The target is schlafen-like protein 1 from Malacalcyonacea, possibly a single domain of it.

Target sequence: MYRKGEKYKTKPGRTYFFINQPGFPEKKFTEAINTYCNALINSDGGIIVFGVDDSGYVNGFELSRKYEDMYKLRFDAAIRQMRPTIHPHQYRLNVMYIEKQRRAIFEIRMSAGELEHIYENSKQEMYIVKDKKLYGPLHPCEIHQIVLAKFKEEISTLIIKNNQPQQMKLQNQEEIIALENSTVKNTIPSQIEEKKAQINISSDDLEIVKVVKKSKLNKITWP

Starting binder: SEREREFEEVIREARRLLDEILGLGRRYGLKSSFWDWYQENKKILEELFKRYEREGPRSEELLFQFELRVELLRDSKEEIEEEEREERRERRRR

In silico complex, binder last:
């Protein structure tokens, strides 16, 4: 549980975005989901925190019960408008109350999406995380380069796997007859792109969402 | 206009809630931390009213600020009332 003025706890190697205020549910908040959540699902996942300043200190924001429900509805609506469809286990919004007076933060956890997909938001825009920063909207030429880079990396991985076991055998016998016999048509790479995409998913999926506790306001004197 | 009506309704509700909360504070003899909180919220509403006078009913952001303040006041009123009900129950157990 955080207090105002505490530093938000981060893990090395994970992407975090800090936004001090969520703004209107229908406007600034929805726009943040359409950009930051989209960037995270298109990359390695991460966390967006509303109510934390640029330096990483918790400020929180005032939140009523009615607006808590409205933000949850707007979050779900914005996520469900993304294409391809994001699975429910890939996203979670936690409301975390700070000690006093209906102040809260929002903690949004996003996993990495399916590697064979690039997700668009409701504006048909696509974002990514580049060097831990938001990057986008992507132009068609940038999308093309991302697809080519993923394809080239998949082919390189397959060449290394095929050569590594064969090279150990062939170095012992000093012949490369098996490599010459494996001159296979170059028609296989597209199926392997999907398998490589699956490998990138496993590193960041383990975080369990913290239970949101009720405010202490029910038993507290006014400030 | 429709927006003008929305502002009039939320402003009326804010004033009503503020008056009710004032009455609860007096009725239950609430302490100085409540009165500091009450005065701060009254001040916030007064600044929103001044903004409304300058800007008129065009700002969705201003309407949101009024609506948020109303809902915060409603939540606080419910908490005051629930706390007093709980204290009454505890006195009766004696």
């Amino acid at each position: 549980m955080y207090r105002k003025g505490e530093k938000y706890k981060t893990k090395p190697g994970r992407t975090y975005f800090f936004i001090n205020q969520p703004g209107f549910p229908e406007k600034k908040f929805t726009e943040a989901i359409n950009t930051y959540c989209n960037a995270l699902i298109n990359s390695d996942g991460g966390i967006i925190v509303f109510g934390v300043d640029d330096s990483g200190y918790v400020n929180g924001f005032e939140l009523s019960r009615k607006y808590e429900d409205m933000y949850k509805l707007r979050f779900d609506a914005a996520i469900r408008q993304m294409r391809p469809t994001i699975h429910p286990h890939q996203y979670r919004l936690n409301v975390m109350y700070i000690e006093k007076q209906r102040r809260a933060i929002f903690e949004i956890r996003m996993s990495a999406g399916e590697l064979e997909h690039i997700y668009e938001n409701s504006k048909q825009e696509m974002y990514i995380v580049k060097d831990k920063k938001l990057y986008g909207p992507l132009h068609p030429c940038e999308i093309h380069q991302i697809v080519l880079a993923k394809f080239k990396e998949e082919i390189s991985t397959l060449i290394i796997k095929n050569n590594q076991p064969q090279q150990m055998k062939l170095q012992n016998q000093e012949e490369i007859i098996a490599l010459e016999n494996s001159t296979v048509k170059n028609t296989i790479p597209s199926q392997i792109e999907e398998k490589k995409a699956q490998i990138n998913i496993s590193s960041d999926d383990l975080e369990i969402v913290k239970v949101v506790k009720k405010s202490k306001l029910n038993k507290i004197t006014w400030p | 206009s429709e927006r003008e009506r929305e502002f009039e309704e939320v402003i009326r509700e804010a004033r009503r809630l503020l008056d009710e909360i004032l009455g609860l504070g007096r009725r239950y003899g609430l302490k100085s931390s409540f009165w500091d909180w009450y005065q701060e919220n009254k001040k916030i509403l007064e600044e929103l009213f001044k903004r409304y006078e300058r800007e008129g009913p065009r700002s969705e952001e201003l309407l949101f600020q009024f609506e948020l303040r109303v809902e915060l006041l409603r939540d606080s009123k419910e908490e005051i009332e629930e706390e007093e009900r709980e204290e009454r129950r505890e006195r009766r157990r004696r």

All structures and binding changes here are computed predictions, not observations.

## Mutant 1

The edit is valine in place of the binder's Phe64, which lies in helix 3 against the target's Gly23, Phe24, Pro25 and Tyr67. Is it true that this would impair recognition of the target?

Result: True; predicted recognition is far poorer, and no reliable pose emerges. Valine is probably too small to cover this hydrophobic patch. The starting binder remains the working design.

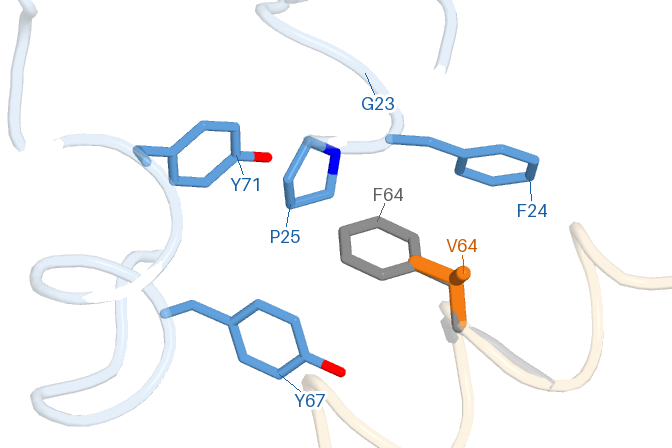
Valine in place of Phe64, overlaid on the earlier pose near target Phe24, Pro25 and Tyr67, with the old side chain gray, the new orange and target residues blue. Dashes in these pictures mark polar contacts in a single prediction; the description keeps to bonds found in a majority of the models.

## Mutant 2

Methionine goes in place of Leu72, a helix 3 residue resting on the target's Glu62, Ser64 and Arg102. Does binding improve over the working design?

Result: No, predicted binding declines sharply, with no dependable placement on the target. Branched leucine may fit here better than flexible methionine. Leucine stays.

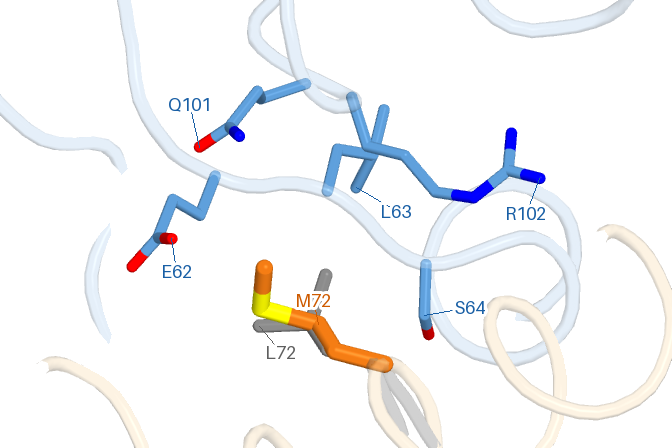
Methionine in place of Leu72, overlaid on the earlier pose near target Glu62, Ser64 and Arg102.

## Mutant 3

This mutant has glutamate in place of Trp37, which only grazes the target's Gln101 from helix 2. Would it hurt the binder's grip?

Result: No, the predicted grip is far stronger. Glu37 lies against target Gln101 and forms a salt bridge with Arg102. The binder shifts, bringing its Glu8 and Ile11 onto target Leu217, and Glu8 onto Lys216 as well. An acid probably suits this positively charged loop better than a bulky ring. This becomes the working design.

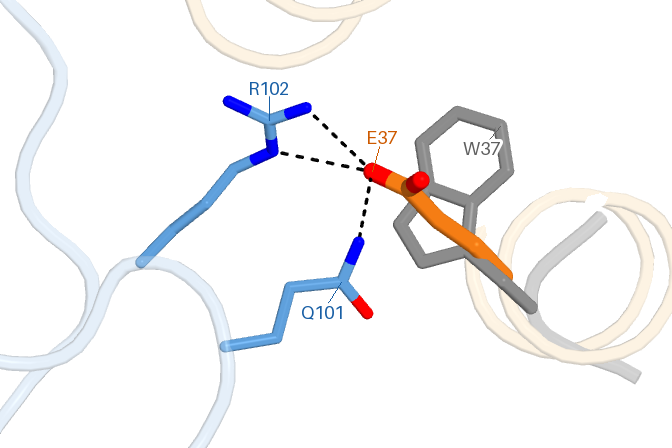
Glutamate in place of Trp37 beside target Gln101 and Arg102, with the old binder overlaid on the new pose.

## Mutant 4

The edits are aspartate in place of Glu53, glutamine in place of Glu71, arginine in place of Glu78 and lysine in place of Glu79. Glu53 brushes the target's Val211 and Asn218. The others, in helix 3, pair with target Lys66, Arg65 and Arg102 respectively, and Glu71 also touches target Tyr67. How should this rank against the working design?

Result: Far below it in predicted binding, without a credible pose. Removing or reversing negative charges opposite a basic surface is the likely cause, though no single edit can be blamed. None is kept.

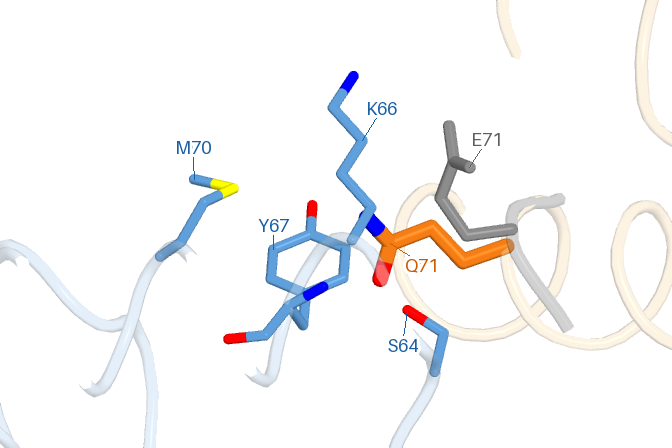
Glutamine in place of Glu71, overlaid on the earlier pose near target Lys66 and Tyr67.

## Mutant 5

Here lysine goes in place of Ile44 in helix 2, and histidine in place of Glu84 in helix 3. Neither old residue keeps contact with the target. Is it true that recognition would suffer?

Result: Not true; predicted recognition improves. Lys44 forms a salt bridge with target Glu62, and the binder's Glu79 gains one with target Arg65. His84 makes no lasting contact. The added charge pairing plausibly helps, but the edits are not tested separately. Both enter the working design.

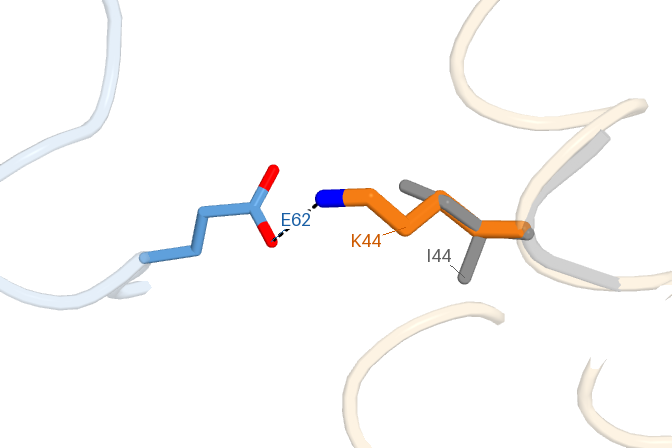
Lysine in place of Ile44 beside target Glu62.

## Mutant 6

This mutant has glutamate in place of Leu22, tryptophan in place of Phe64, glutamine in place of Glu67 and histidine in place of Arg69. On the target, Leu22 touches Pro223, Phe64 covers Phe24, Pro25 and Tyr67, Glu67 grazes Tyr67, and Arg69 pairs with Glu62. Is binding better than in the working design?

Result: No, computed binding is far weaker. In a shifted pose, Glu22 loses contact, Trp64 trades target Pro25 for Gly23, Gln67 skims target Phe24 and Tyr67, and His69 hardly reaches target Glu62. The lost salt bridge and altered ring fit may both contribute. The edits are dropped.

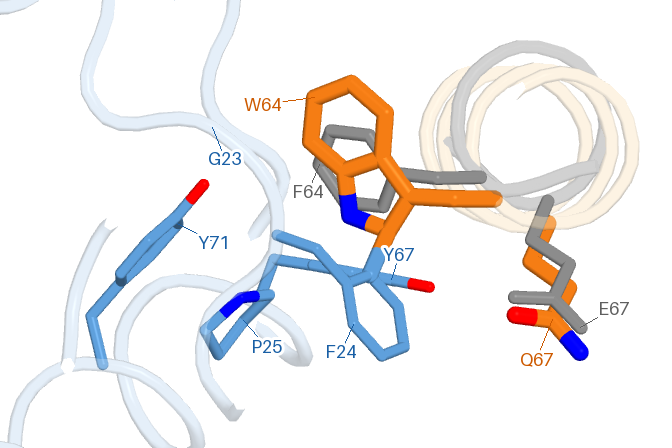
Tryptophan in place of Phe64 and glutamine in place of Glu67 near target Phe24, Pro25 and Tyr67.

## Mutant 7

The edits are glutamate in place of Arg54, aspartate in place of both Arg58 and Glu71, and phenylalanine in place of Glu79. Arg54 brushes target Val212, while Arg58, in a loop, hydrogen-bonds to the backbone of target Val211. Glu71 pairs with target Lys66, and Glu79 with Arg65 and Arg102. Would the grip weaken?

Result: Yes, greatly, in the prediction. Binder positions 54, 58 and 79 lose contact. Asp71 still touches target Lys66 and Tyr67 but forms no salt bridge, perhaps because it is shorter. The combined loss of charge pairs probably matters. The working design stands.

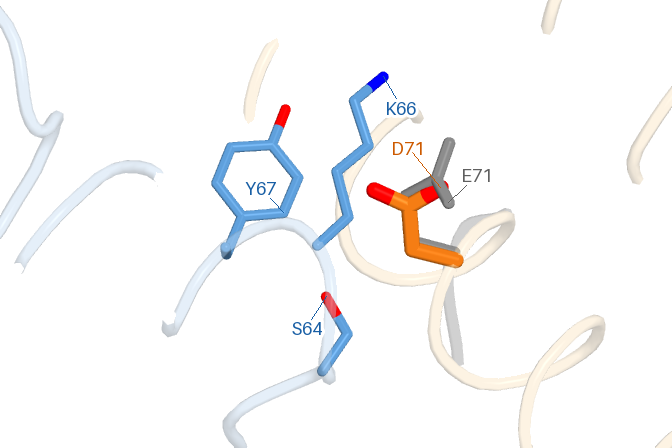
Aspartate in place of Glu71 near target Lys66 and Tyr67.

## Mutant 8

Tyrosine goes in place of both Phe7, which skims target Leu217, and Asp75, which lies against target Arg65 and hydrogen-bonds to its backbone. Where should this rank against the working design?

Result: Far below it in predicted binding. Tyr7 makes no lasting contact, and Tyr75 meets target Gln101 and Arg102 instead of Arg65. The pose moves, and the binder's Glu78 and Glu79 lose their salt bridges to Arg65. The ring at 75 may displace a whole network. Neither edit is kept.

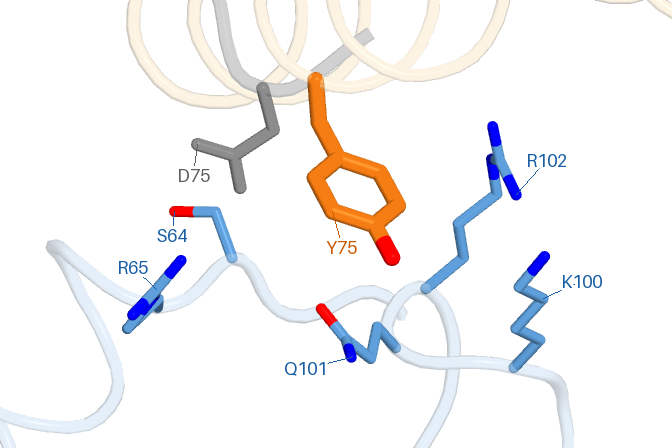
Tyrosine in place of Asp75 among target Arg65, Gln101 and Arg102.

## Mutant 9

The edit is arginine in place of Lys43, a helix 2 residue with no persistent target contact. Is it true that this would impair recognition?

Result: Not true; predicted recognition stays about the same. Arg43 also stays clear of the target, which probably explains the indifference. The binder's Arg74 comes near the like-charged target Lys66 without evident cost. The working design keeps lysine.

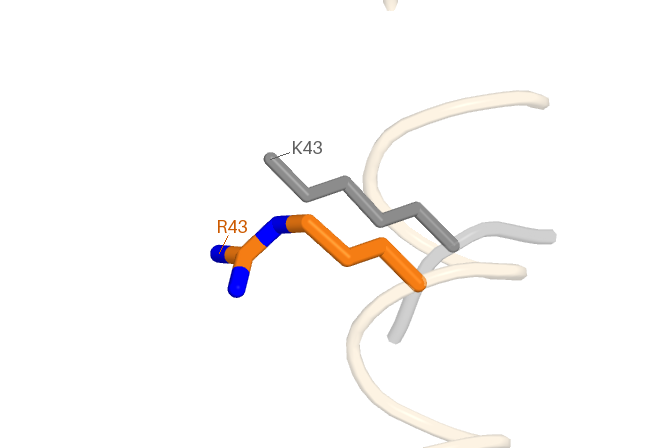
Arginine in place of Lys43, with no target residue near enough to draw.

## Mutant 10

This mutant has valine in place of Glu55, glutamine in place of Arg58, tryptophan in place of Ser59 and threonine in place of Asp75. Glu55 grazes target Val211 and Val212, and Ser59 has no steady partner. Arg58 and Asp75 bond to the target backbone at Val211 and Arg65 respectively. Does binding improve?

Result: No, modelled binding drops steeply. Val55, Gln58 and Trp59 hold no contacts, and Thr75 only brushes target Arg102. As the binder shifts, its Glu71 loses target Lys66 and Tyr67, and its Glu78 loses target Arg65. Asp75 may be an anchor, although this mutant cannot isolate it. All these edits are discarded.

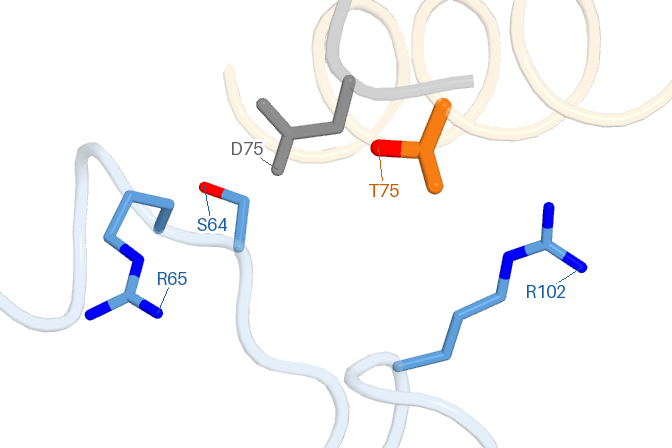
Threonine in place of Asp75 near target Ser64, Arg65 and Arg102.

## Mutant 11

Phenylalanine goes in place of Leu68, which sits against the target's Tyr67 from helix 3. Would this hurt the grip?

Result: Yes, the predicted grip is far weaker, and no trustworthy pose is found. The site may need leucine's particular shape, which a rigid ring cannot copy. Leucine stays.

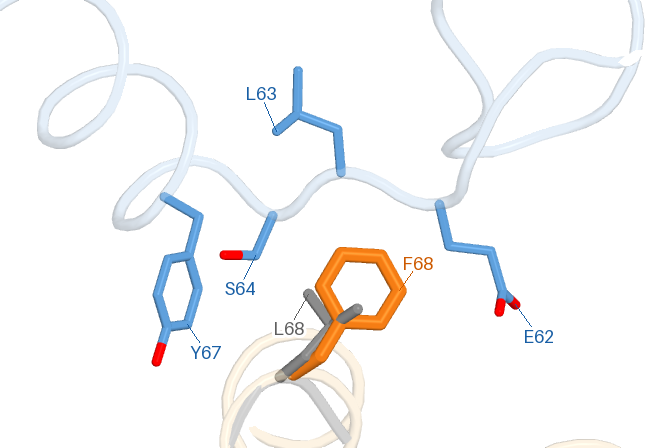
Phenylalanine in place of Leu68, overlaid on the earlier pose near target Glu62, Leu63 and Tyr67.

## Mutant 12

The edits are glutamine in place of Glu8, phenylalanine in place of Leu18, tryptophan in place of Arg58 and threonine in place of Leu68. On the target, Glu8 touches Leu217, Leu18 touches Trp222 and Pro223, Arg58 bonds to Val211, and Leu68 meets Tyr67. How should this rank against the working design?

Result: Below it in predicted binding. The pose changes, and Gln8 and Phe18 lose contact. Trp58 merely grazes target Asp205, as Thr68 does target Glu62 and Tyr67. Looser packing is a plausible cause. The edits are not carried forward.

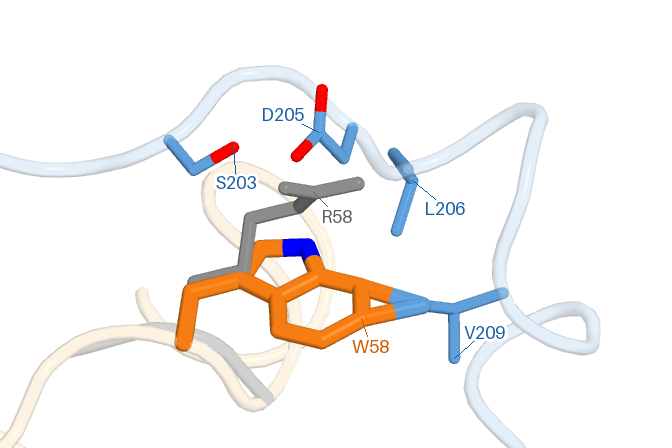
Tryptophan in place of Arg58 near target Asp205, Leu206 and Val209, with the old binder overlaid on the new pose.

## Mutant 13

Here tryptophan goes in place of Glu37 and lysine in place of Arg69. The old residues form salt bridges with target Arg102 and Glu62 respectively. Is it true that recognition would be impaired?

Result: True, and severely so in the prediction, which yields no reliable pose. Undoing the favorable edit of mutant 3 probably contributes. Lysine preserves the charge at 69, but its own effect is unknown. Both old residues stay.

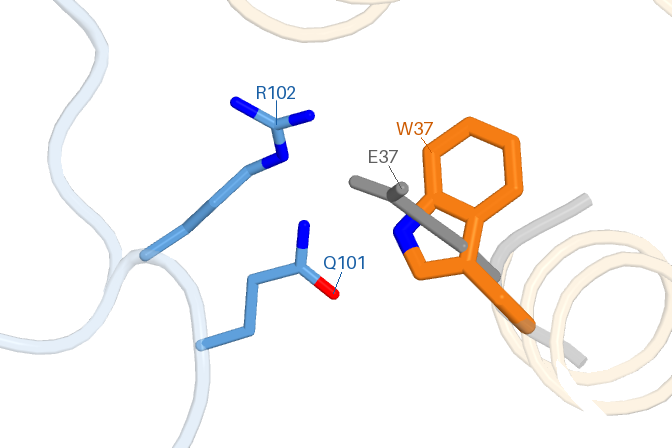
Tryptophan in place of Glu37, overlaid on the earlier pose near target Gln101 and Arg102.

## Mutant 14

This mutant has alanine in place of Gly25, lysine in place of Ser32, glutamine in place of Glu67 and aspartate in place of Glu79. Gly25 and Ser32 have no steady target partners, Glu67 grazes target Tyr67, and Glu79 pairs with target Arg65 and Arg102. Does it bind better than the working design?

Result: Yes, predicted binding improves. Asp79 keeps both salt bridges, Gln67 skims target Phe24 and Tyr67, and Ala25 and Lys32 remain out of contact. The pose shifts, settling binder Glu60 against target Lys27 and adding a hydrogen bond from the backbone of binder Asp75 to target Arg65. Better seating may explain the gain, but the contacts do not reveal which edit is responsible. This becomes the working design.

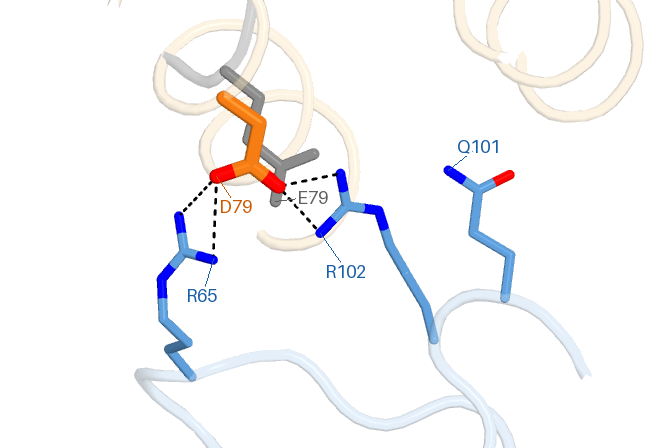
Aspartate in place of Glu79 near target Arg65 and Arg102.

## Mutant 15

Aspartate goes in place of Glu37, which hydrogen-bonds to target Gln101 and both leans on and pairs with Arg102. Methionine goes in place of Leu72, which touches target Glu62, Ser64 and Arg102. Would the grip suffer?

Result: Yes, it is predicted to weaken. Asp37 retains only the salt bridge, and binder Glu60 no longer rests against target Lys27. Met72 keeps leucine's contacts and adds target Leu63. Aspartate's shorter reach may be costly, though methionine also fared poorly alone in mutant 2. Neither edit is kept.

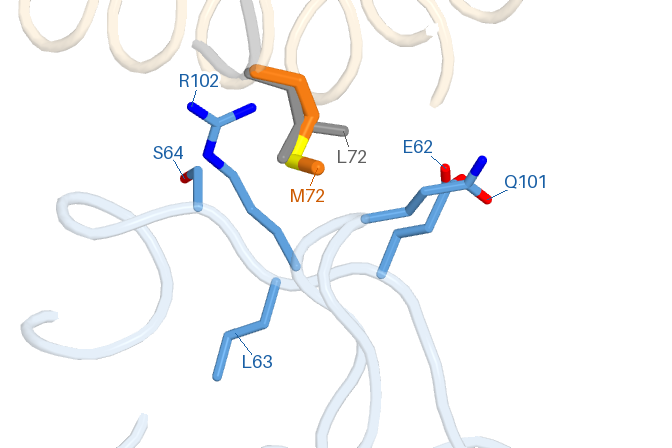
Methionine in place of Leu72 near target Glu62, Leu63, Ser64 and Arg102, with the old binder overlaid on the new pose.

## Mutant 16

The edits are methionine in place of Leu68, tryptophan in place of Ser76, and tyrosine in place of both Asp75 and Asp79. Leu68 meets target Tyr67, and Ser76 brushes target Arg102. Both aspartates pair with target Arg65, and Asp79 also with Arg102. Where should this rank against the working design?

Result: Far below it in predicted binding, with no dependable pose. Bulky neutral rings probably crowd the target's arginines while removing their acidic partners, though the edits cannot be judged separately. They are dropped.

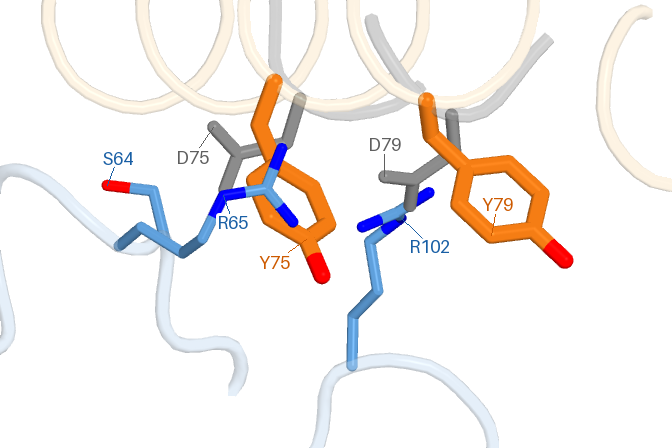
Tyrosine in place of Asp75 and Asp79, overlaid on the earlier pose near target Arg65 and Arg102.

## What the predictions favor

The best design overall is mutant 14, which carries Ala25, Lys32, Glu37, Lys44, Gln67, Asp79 and His84. Its interface is confidently modelled, and its predicted binding is far better than the starting binder's.

Final binder: SEREREFEEVIREARRLLDEILGLARRYGLKKSFWDEYQENKKKLEELFKRYEREGPRSEELLFQFQLRVELLRDSKEDIEEEHREERRERRRR

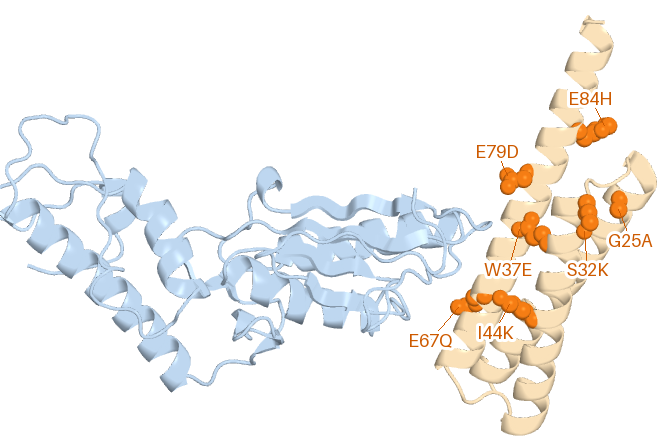
The final complex, with the target pale blue, the binder pale orange and side chains changed from the start as orange spheres.

The predictions favor a closely fitted hydrophobic strip on binder helix 3: Phe64 over the target's Gly23, Phe24, Pro25 and Tyr67, Leu68 against Tyr67, and Leu72 beside Glu62, Ser64 and Arg102. Single edits at each position fare far worse, even though they stay hydrophobic.

Around that strip, the predictions favor complementary charges. Glu37, the one isolated improvement, meets target Gln101 and Arg102. Binder Glu60 and Glu71 pair with target Lys27 and Lys66. Binder Asp75, Glu78 and Asp79 surround target Arg65, with Asp79 also reaching Arg102, while Lys44 and Arg69 pair with target Glu62. Most evidence for these charges comes from combined edits. It argues against neutralizing or reversing the acids, shortening Glu37 or Glu71, and placing bulky rings at binder positions 37, 75 or 79.